Target, UPF0235 protein ENJ57_07570 from Alphaproteobacteria: MPAPAPVFSVLSDGLRLSIRLTPKSSRDAIDGVVALADGQKVLRARVRAVPEKGKANTALIRLLAKTLKLPRSQVTLASGATSRIKTVKLEGDPARLRPGVETMLSRLAQETGS

Starting antibody Fv (heavy chain H:, light chain L:, each numbered sequentially): VH: EVQLVQSGPELKKPGASVKVSCKASGYTFTDYYMNWVRQAPGQGLEWMGWINTKTGKPTYADDFKGRFVFSLDTSVSTAYLQISSLKAEDTAVYYCERSSTGANWGQGTLVTVSS VL: DIQVTQSPSSLSASVGDRVTITCITSTDIGFGLNWYQQKPGKVPKLLISGASRLQPGVPSRFSGSGSGTDFTLTISSLQPEDVATYYCLQLTFLSSTFGQGTKVEIK

Backbone model:
Amino acid sequence: MPAPAPVFSVLSDGLRLSIRLTPKSSRDAIDGVVALADGQKVLRARVRAVPEKGKANTALIRLLAKTLKLPRSQVTLASGATSRIKTVKLEGDPARLRPGVETMLSRLAQETGS
Amino acid sequence: EVQLVQSGPELKKPGASVKVSCKASGYTFTDYYMNWVRQAPGQGLEWMGWINTKTGKPTYADDFKGRFVFSLDTSVSTAYLQISSLKAEDTAVYYCERSSTGANWGQGTLVTVSS
Amino acid sequence: DIQVTQSPSSLSASVGDRVTITCITSTDIGFGLNWYQQKPGKVPKLLISGASRLQPGVPSRFSGSGSGTDFTLTISSLQPEDVATYYCLQLTFLSSTFGQGTKVEIK
């Protein structure tokens, strides 16, 4: 059986993504997978929105939903509301969500590794 | 050890109803969605839809909206397919399939609709 | 809806031949494509997931390739036990669609 990608874990009703979010950036973008100082791997994301009043979190949810072509209602913040390290839940059948996330990760690796 | 055991073959007349069962074992039933797949004699596979086994919410392919109903009894780890107002063209083998890697299929249930 | 066109519909080849089956989708599905083998009277068996990931226990003569809209299943050296119908399945968030199937026979 293939191993899951380090940036996500499989749930019975979805996937859970680990995100490092940088607010107040020049653009809204998902930049690829990075390792944190402790070796944990996360998906690096940037948003223009400021961190105050949950604006950066809302922008992250919009960015992920757009990138993965999911309804926004199926992308929710699971933890890290006041932290740059966040957990986002994608709701749905993992068997269909996983290929979508893996496609995104593969395309991001091609863009950064070229 | 994952097993999906389906109910036996059914012979029905047009206009009747049938309920096919798919009993799961060897895993936590509510951890995986369940797909239903149809294969008419001599024909290819058709995806019918799936059911979220945690919530009971079904999703149907366009051609299967209407007379086809997915349901569950989680107390006995069983998924059901009910077909109402049976037509001759409903004659097929119906499979349940655990929605994971696509590796776990029930043995199939032949439903024959004949006058 | 996502259309899946599988070709050829049937083929006949000799033991040892290289066999190639293709699926073309109407829209970009990334790597969201599985390949199945169904022998006469049997349930479908998953061969390949994620376009190219060979399943445990599947002989290495089977391989899958492609991404986006064009996908290929290859049997590098056809064996007598490979007589079957082969199906691709697209998997997206909203739906799945099987290809029409390719019946492989040995002459």

Every structure and outcome here is a computed view of the interface, not a laboratory measurement.

## Step 1: H:33, L:31, L:92

Q: In the starting design, our first reference, H:Tyr33 rests on target Gly92 and Asp93. L:Phe31 lies against target Thr103 and Ser106, its backbone hydrogen-bonding to Thr103, and L:Thr92 grazes target Arg96. Assess whether H:Tyr33 to Gly, L:Phe31 to Asn and L:Thr92 to Gly together damage predicted binding.

A: They do; predicted binding suffers badly, and the reference stays. No reliable pose emerges. Removing two aromatic rings probably costs considerable packing, though the swaps cannot be judged separately.

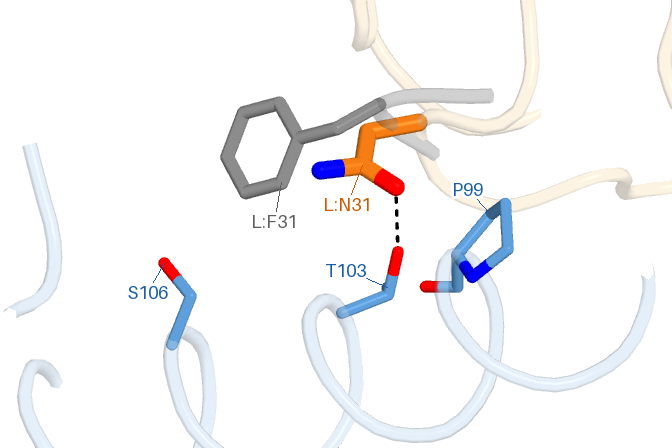
L:Phe31 to Asn near target Pro99, Thr103 and Ser106, with the old side chain gray, the new one orange and target residues blue. Dashes in these pictures mark polar contacts in a single prediction; only those that persist from model to model count as bonds in the text.

## Step 2: H:31, L:30, L:93

Q: H:Asp31 touches target Ser12, L:Gly30 brushes target Thr103 and Arg107, and L:Phe93 nestles against target Leu70, Pro71, Gln74 and Leu97. Are H:Asp31 to Gln, L:Gly30 to Tyr and L:Phe93 to Tyr bad news for predicted binding?

A: Yes, it suffers, and the swaps are dropped. H:Gln31 finds no steady partner, L:Tyr30 meets target Lys69 and Thr103, and L:Tyr93 trades target Leu97 for Gly92. Three polar links vanish: H:Lys54 to target Ser12, L:Asp28 to target Arg107, and the L:Phe31 backbone to target Thr103. The added bulk may shift the binder.

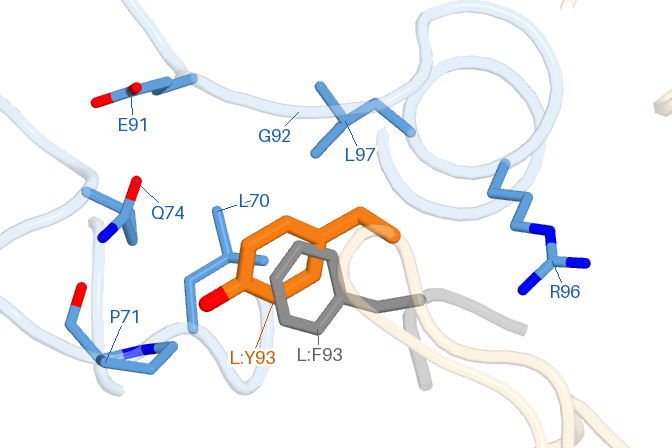
L:Phe93 to Tyr among target Leu70, Pro71, Gln74, Gly92 and Leu97.

## Step 3: H:33

Q: H:Tyr33, in CDR-H1, covers target Gly92 and Asp93. Does H:Tyr33 to Phe disrupt the modelled association?

A: No, association is predicted to improve, and this becomes the reference. Phe covers the same residues, although H:Asn35 loses its hydrogen bond to target Arg96. The ring seems to be what matters against this loop, while the hydroxyl may cost more to bury than it returns.

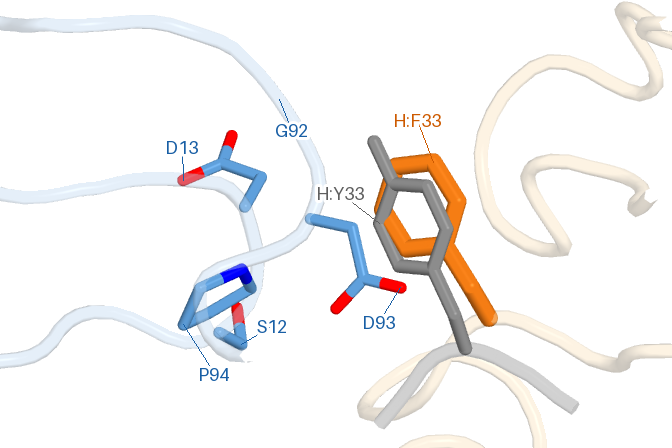
H:Tyr33 to Phe beside target Gly92, Asp93 and Pro94.

## Step 4: H:31, H:99, L:91

Q: H:Asp31 contacts target Ser12, H:Ser99 hydrogen-bonds to target Asp93, and L:Leu91 skims target Ala95 and Arg96. Do H:Asp31 to Ser, H:Ser99 to Tyr and L:Leu91 to Ile strengthen predicted binding?

A: No, it gets much weaker, so the reference stands. The complex cannot be placed with confidence. A large ring replacing the small H:Ser99 could cause crowding, but this step isolates no swap.

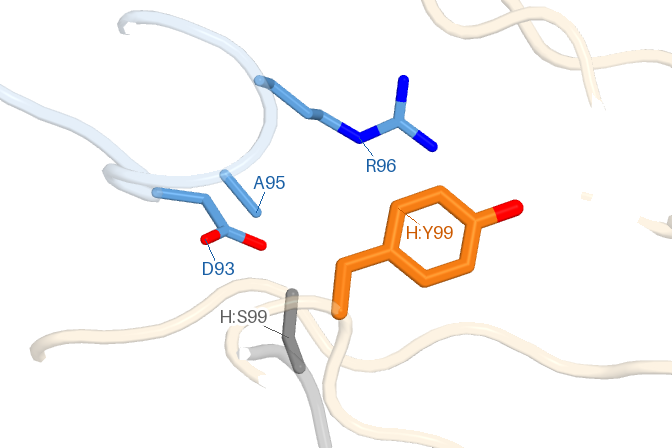
H:Ser99 to Tyr near target Asp93, Ala95 and Arg96.

## Step 5: H:100

Q: H:Ser100, in CDR-H3, just reaches target Ala95. Is modelled complex formation favoured or disfavoured by H:Ser100 to Val?

A: Disfavoured, in the prediction, and Ser stays. Val settles against target Pro94, so a new hydrophobic contact is no guarantee of improvement. Its branched side chain may suit the antibody loop poorly; the contacts alone do not explain the loss.

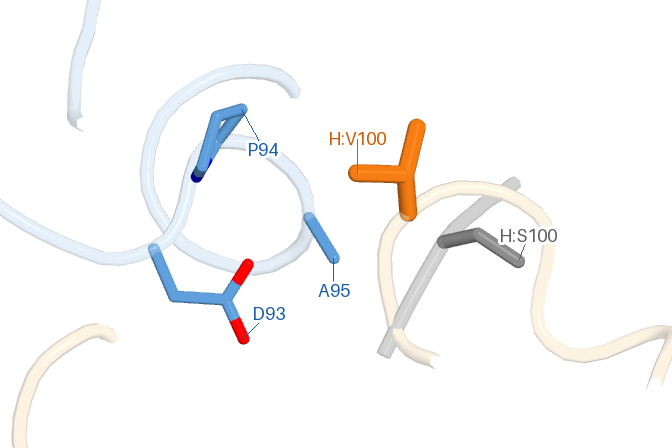
H:Ser100 to Val near target Asp93, Pro94 and Ala95.

## Step 6: H:33, H:99, L:91

Q: H:Phe33 lies on target Gly92 and Asp93, H:Ser99 bonds to that Asp93, and L:Leu91 grazes target Ala95 and Arg96. Assess whether H:Phe33 to Tyr, H:Ser99 to His and L:Leu91 to Glu damage predicted binding.

A: They do, severely, and none is kept. No dependable pose is found. The starting design docks with H:Tyr33, so suspicion falls on the other two: His may crowd the serine's site, and Glu may bury a charge.

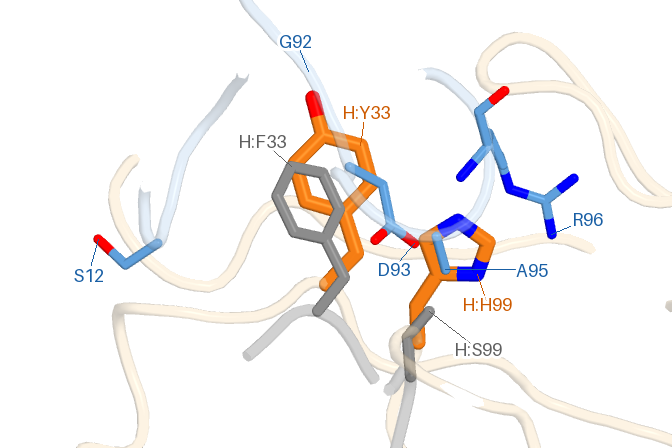
H:Phe33 to Tyr and H:Ser99 to His, overlaid on the reference pose near target Gly92, Asp93 and Arg96.

## Step 7: L:31

Q: L:Phe31, in CDR-L1, leans on target Glu102, Thr103 and Ser106, with a backbone hydrogen bond to Thr103. Is L:Phe31 to Leu bad news for predicted binding?

A: No, good news: predicted binding rises, and this is now the reference. Leu keeps the hydrogen bond and the packing on target Glu102 and Thr103, giving up Ser106. A smaller, more flexible hydrophobic group probably fits this helix surface more comfortably.

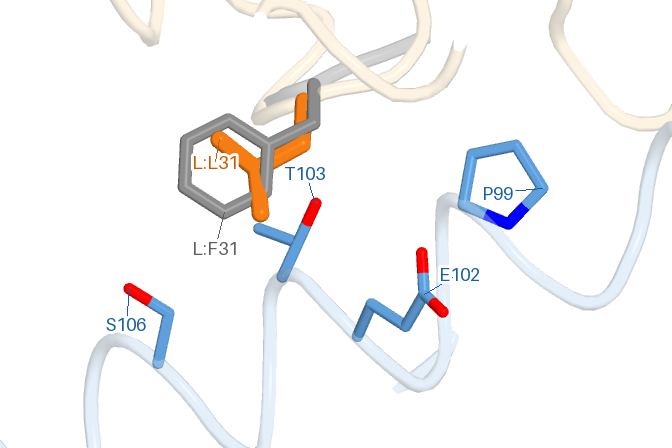
L:Phe31 to Leu beside target Glu102, Thr103 and Ser106.

## Step 8: L:53

Q: L:Arg53, in CDR-L2, forms a salt bridge with target Glu102 but also sits near the positive target Arg98. Does L:Arg53 to Lys disrupt the modelled association?

A: No, predicted association is essentially unaffected, and the reference keeps Arg. Lys retains the salt bridge without the close approach to target Arg98, and H:Asn35 regains its bond to target Arg96. Neither change appears to matter much.

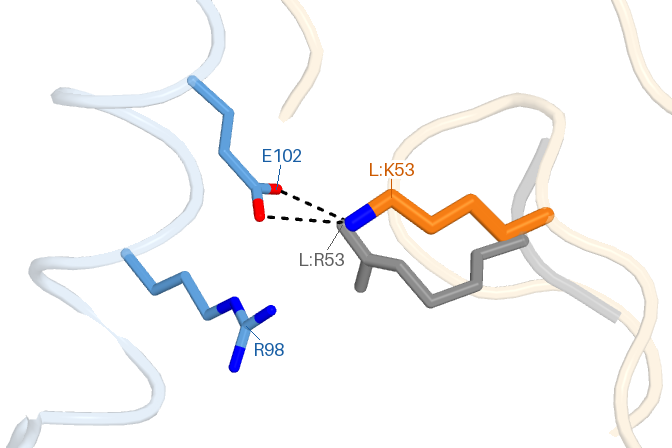
L:Arg53 to Lys near target Arg98 and Glu102.

## Step 9: L:92

Q: L:Thr92, in CDR-L3, makes only glancing contact with target Arg96. Does L:Thr92 to His strengthen predicted binding?

A: No, it gets weaker, and Thr stays. His touches target Arg96 just as lightly, but L:Ser95 loses its backbone hydrogen bond to that arginine. L:Leu31 also leaves target Glu102, and H:Asp31 leaves target Ser12. The effect looks indirect, perhaps a reshaping of CDR-L3.

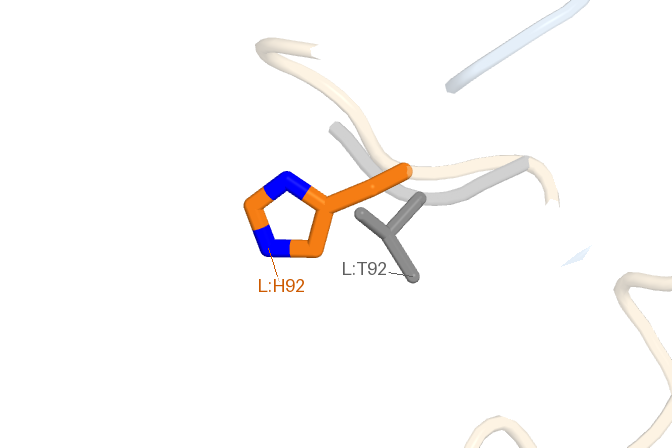
L:Thr92 to His, with no target residue near enough to be drawn.

## Step 10: H:99

Q: H:Ser99, in CDR-H3, hydrogen-bonds to target Asp93. Is modelled complex formation favoured or disfavoured by H:Ser99 to Arg?

A: Strongly disfavoured, in the prediction; the reference is unchanged. No credible pose remains. Arg could in principle pair with Asp, but it is long, and target Arg96 is nearby. Together with the Tyr and His combinations, this suggests a site with room only for a small residue.

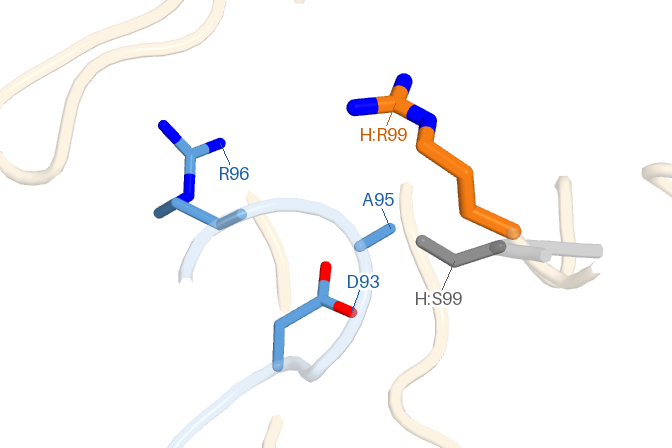
H:Ser99 to Arg near target Asp93, Ala95 and Arg96.

## Step 11: H:101

Q: H:Thr101, in CDR-H3, has no lasting contact with the target. Assess whether H:Thr101 to Glu damages predicted binding.

A: It doesn't; predicted binding is stable, and the reference stays. Glu brushes target Arg98. The charges are complementary, but so slight a contact probably adds little.

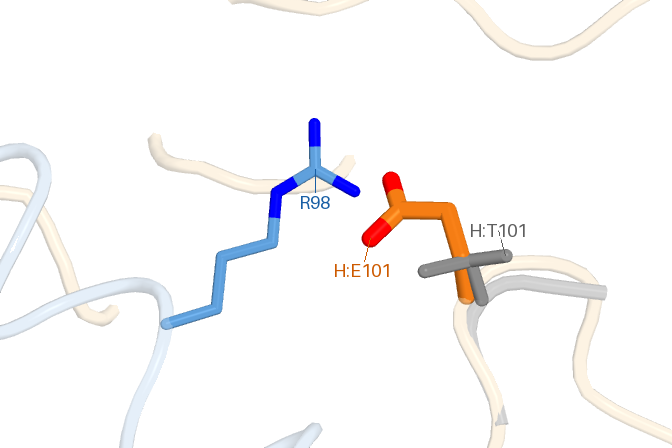
H:Thr101 to Glu near target Arg98.

## Step 12: H:33

Q: H:Phe33 presses against target Gly92 and Asp93. Is H:Phe33 to Gly bad news for predicted binding?

A: Yes, it suffers greatly, and Phe is retained. Gly scarcely reaches target Asp93, and the return of H:Asn35's bond to target Arg96 does not compensate. With both Tyr and Phe faring far better, ring packing appears important here.

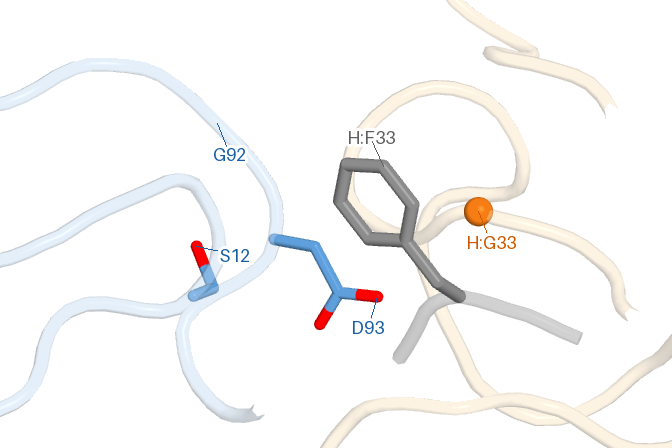
H:Phe33 to Gly near target Ser12, Gly92 and Asp93.

## Step 13: L:53

Q: L:Arg53 pairs with target Glu102, close to target Arg98. Does L:Arg53 to Glu disrupt the modelled association?

A: No, predicted association is about the same, and Arg stays. Glu has no steady target contact, and H:Asp31 slips off target Ser12. Since Arg, Lys and Glu fare alike, the salt bridge probably contributes little overall.

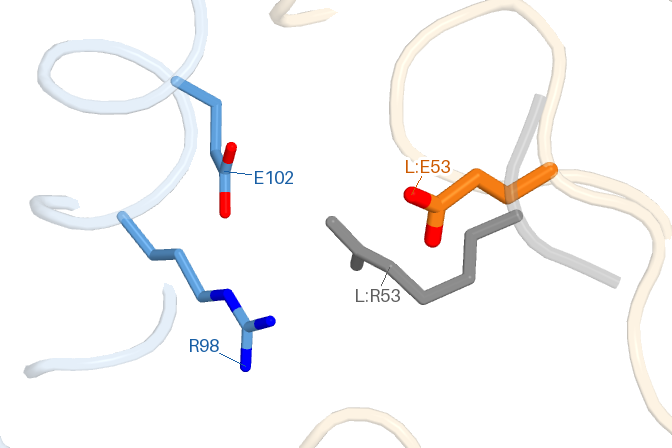
L:Arg53 to Glu near target Arg98 and Glu102.

## Step 14: L:96

Q: L:Ser96, in CDR-L3, hydrogen-bonds to target Arg96. Does L:Ser96 to Tyr strengthen predicted binding?

A: No, it gets far weaker, and Ser stays. The model finds no convincing pose. Tyr also carries a hydroxyl, but holds it much farther out, and its ring probably takes space the target's arginine needs.

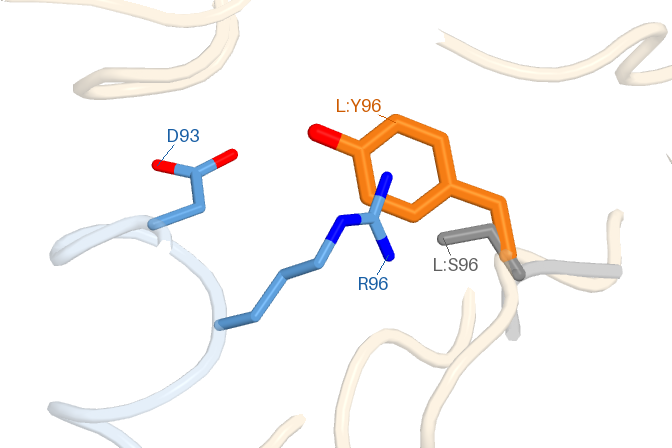
L:Ser96 to Tyr, overlaid on the reference pose near target Asp93 and Arg96.

## Step 15: H:101, L:91, L:94

Q: H:Thr101 and L:Leu94 have no steady target partners, while L:Leu91 skims target Ala95 and Arg96. Is modelled complex formation favoured or disfavoured by H:Thr101 to Glu, L:Leu91 to Ile and L:Leu94 to Arg?

A: Favoured, in the prediction, and all three enter the reference. L:Ile91 now packs against target Arg96, H:Glu101 brushes target Arg98, and L:Arg94 grazes target Pro71. Closer packing on Arg96 is a plausible reason, but no swap can take sole credit: H:Glu101 is neutral alone, and the other two are never tested singly.

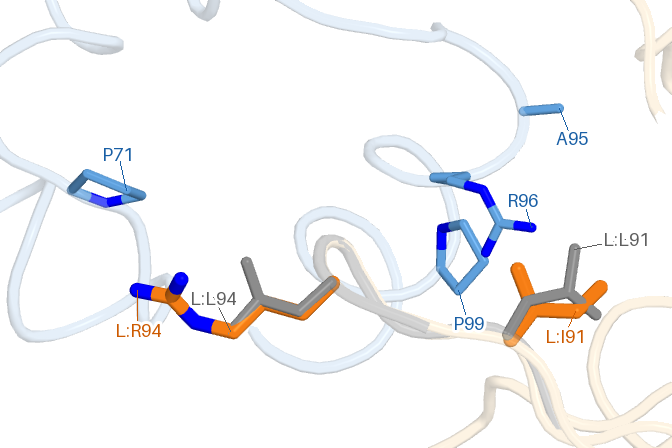
L:Leu91 to Ile and L:Leu94 to Arg near target Pro71, Ala95, Arg96 and Pro99.

## What this target wants

The best design overall carries H:Tyr33 to Phe, H:Thr101 to Glu, L:Phe31 to Leu, L:Leu91 to Ile and L:Leu94 to Arg. Its interface is confidently modelled, and its predicted binding is far better than the starting design's.

Final sequence: VH: EVQLVQSGPELKKPGASVKVSCKASGYTFTDYFMNWVRQAPGQGLEWMGWINTKTGKPTYADDFKGRFVFSLDTSVSTAYLQISSLKAEDTAVYYCERSSEGANWGQGTLVTVSS VL: DIQVTQSPSSLSASVGDRVTITCITSTDIGLGLNWYQQKPGKVPKLLISGASRLQPGVPSRFSGSGSGTDFTLTISSLQPEDVATYYCLQITFRSSTFGQGTKVEIK

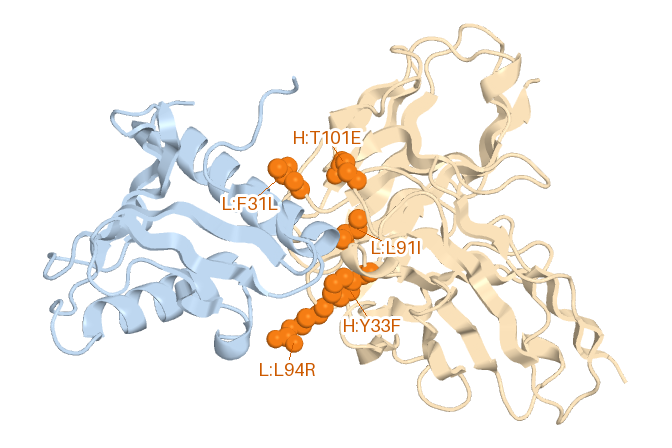
The final complex, with the target pale blue, the binder pale orange and side chains that differ from the start as orange spheres.

The modelled interface centres on target Arg96. H:Trp50 and L:Ile91 pack against it, while L:Ser96 and the backbones of L:Thr92 and L:Ser95 hydrogen-bond to it. The predictions favour keeping small polar residues there and at H:Ser99, the partner of target Asp93.

Around that centre, they favour an aromatic ring at H:33, preferably Phe, over target Gly92 and Asp93, and Leu rather than Phe at L:31 against target Thr103. The best design also retains L:Phe93 on target Leu70, Pro71, Gln74 and Leu97, H:Asp31 and H:Lys54 at target Ser12, and L:Asp28's salt bridge to target Arg107, though none is tested alone.

The predictions argue against bulky side chains at H:99 and L:96, Gly at H:33, Val at H:100 and His at L:92. Changing charge alone at L:53 or H:101 makes little predicted difference, so close fit appears to matter more than charge pairing at the edges.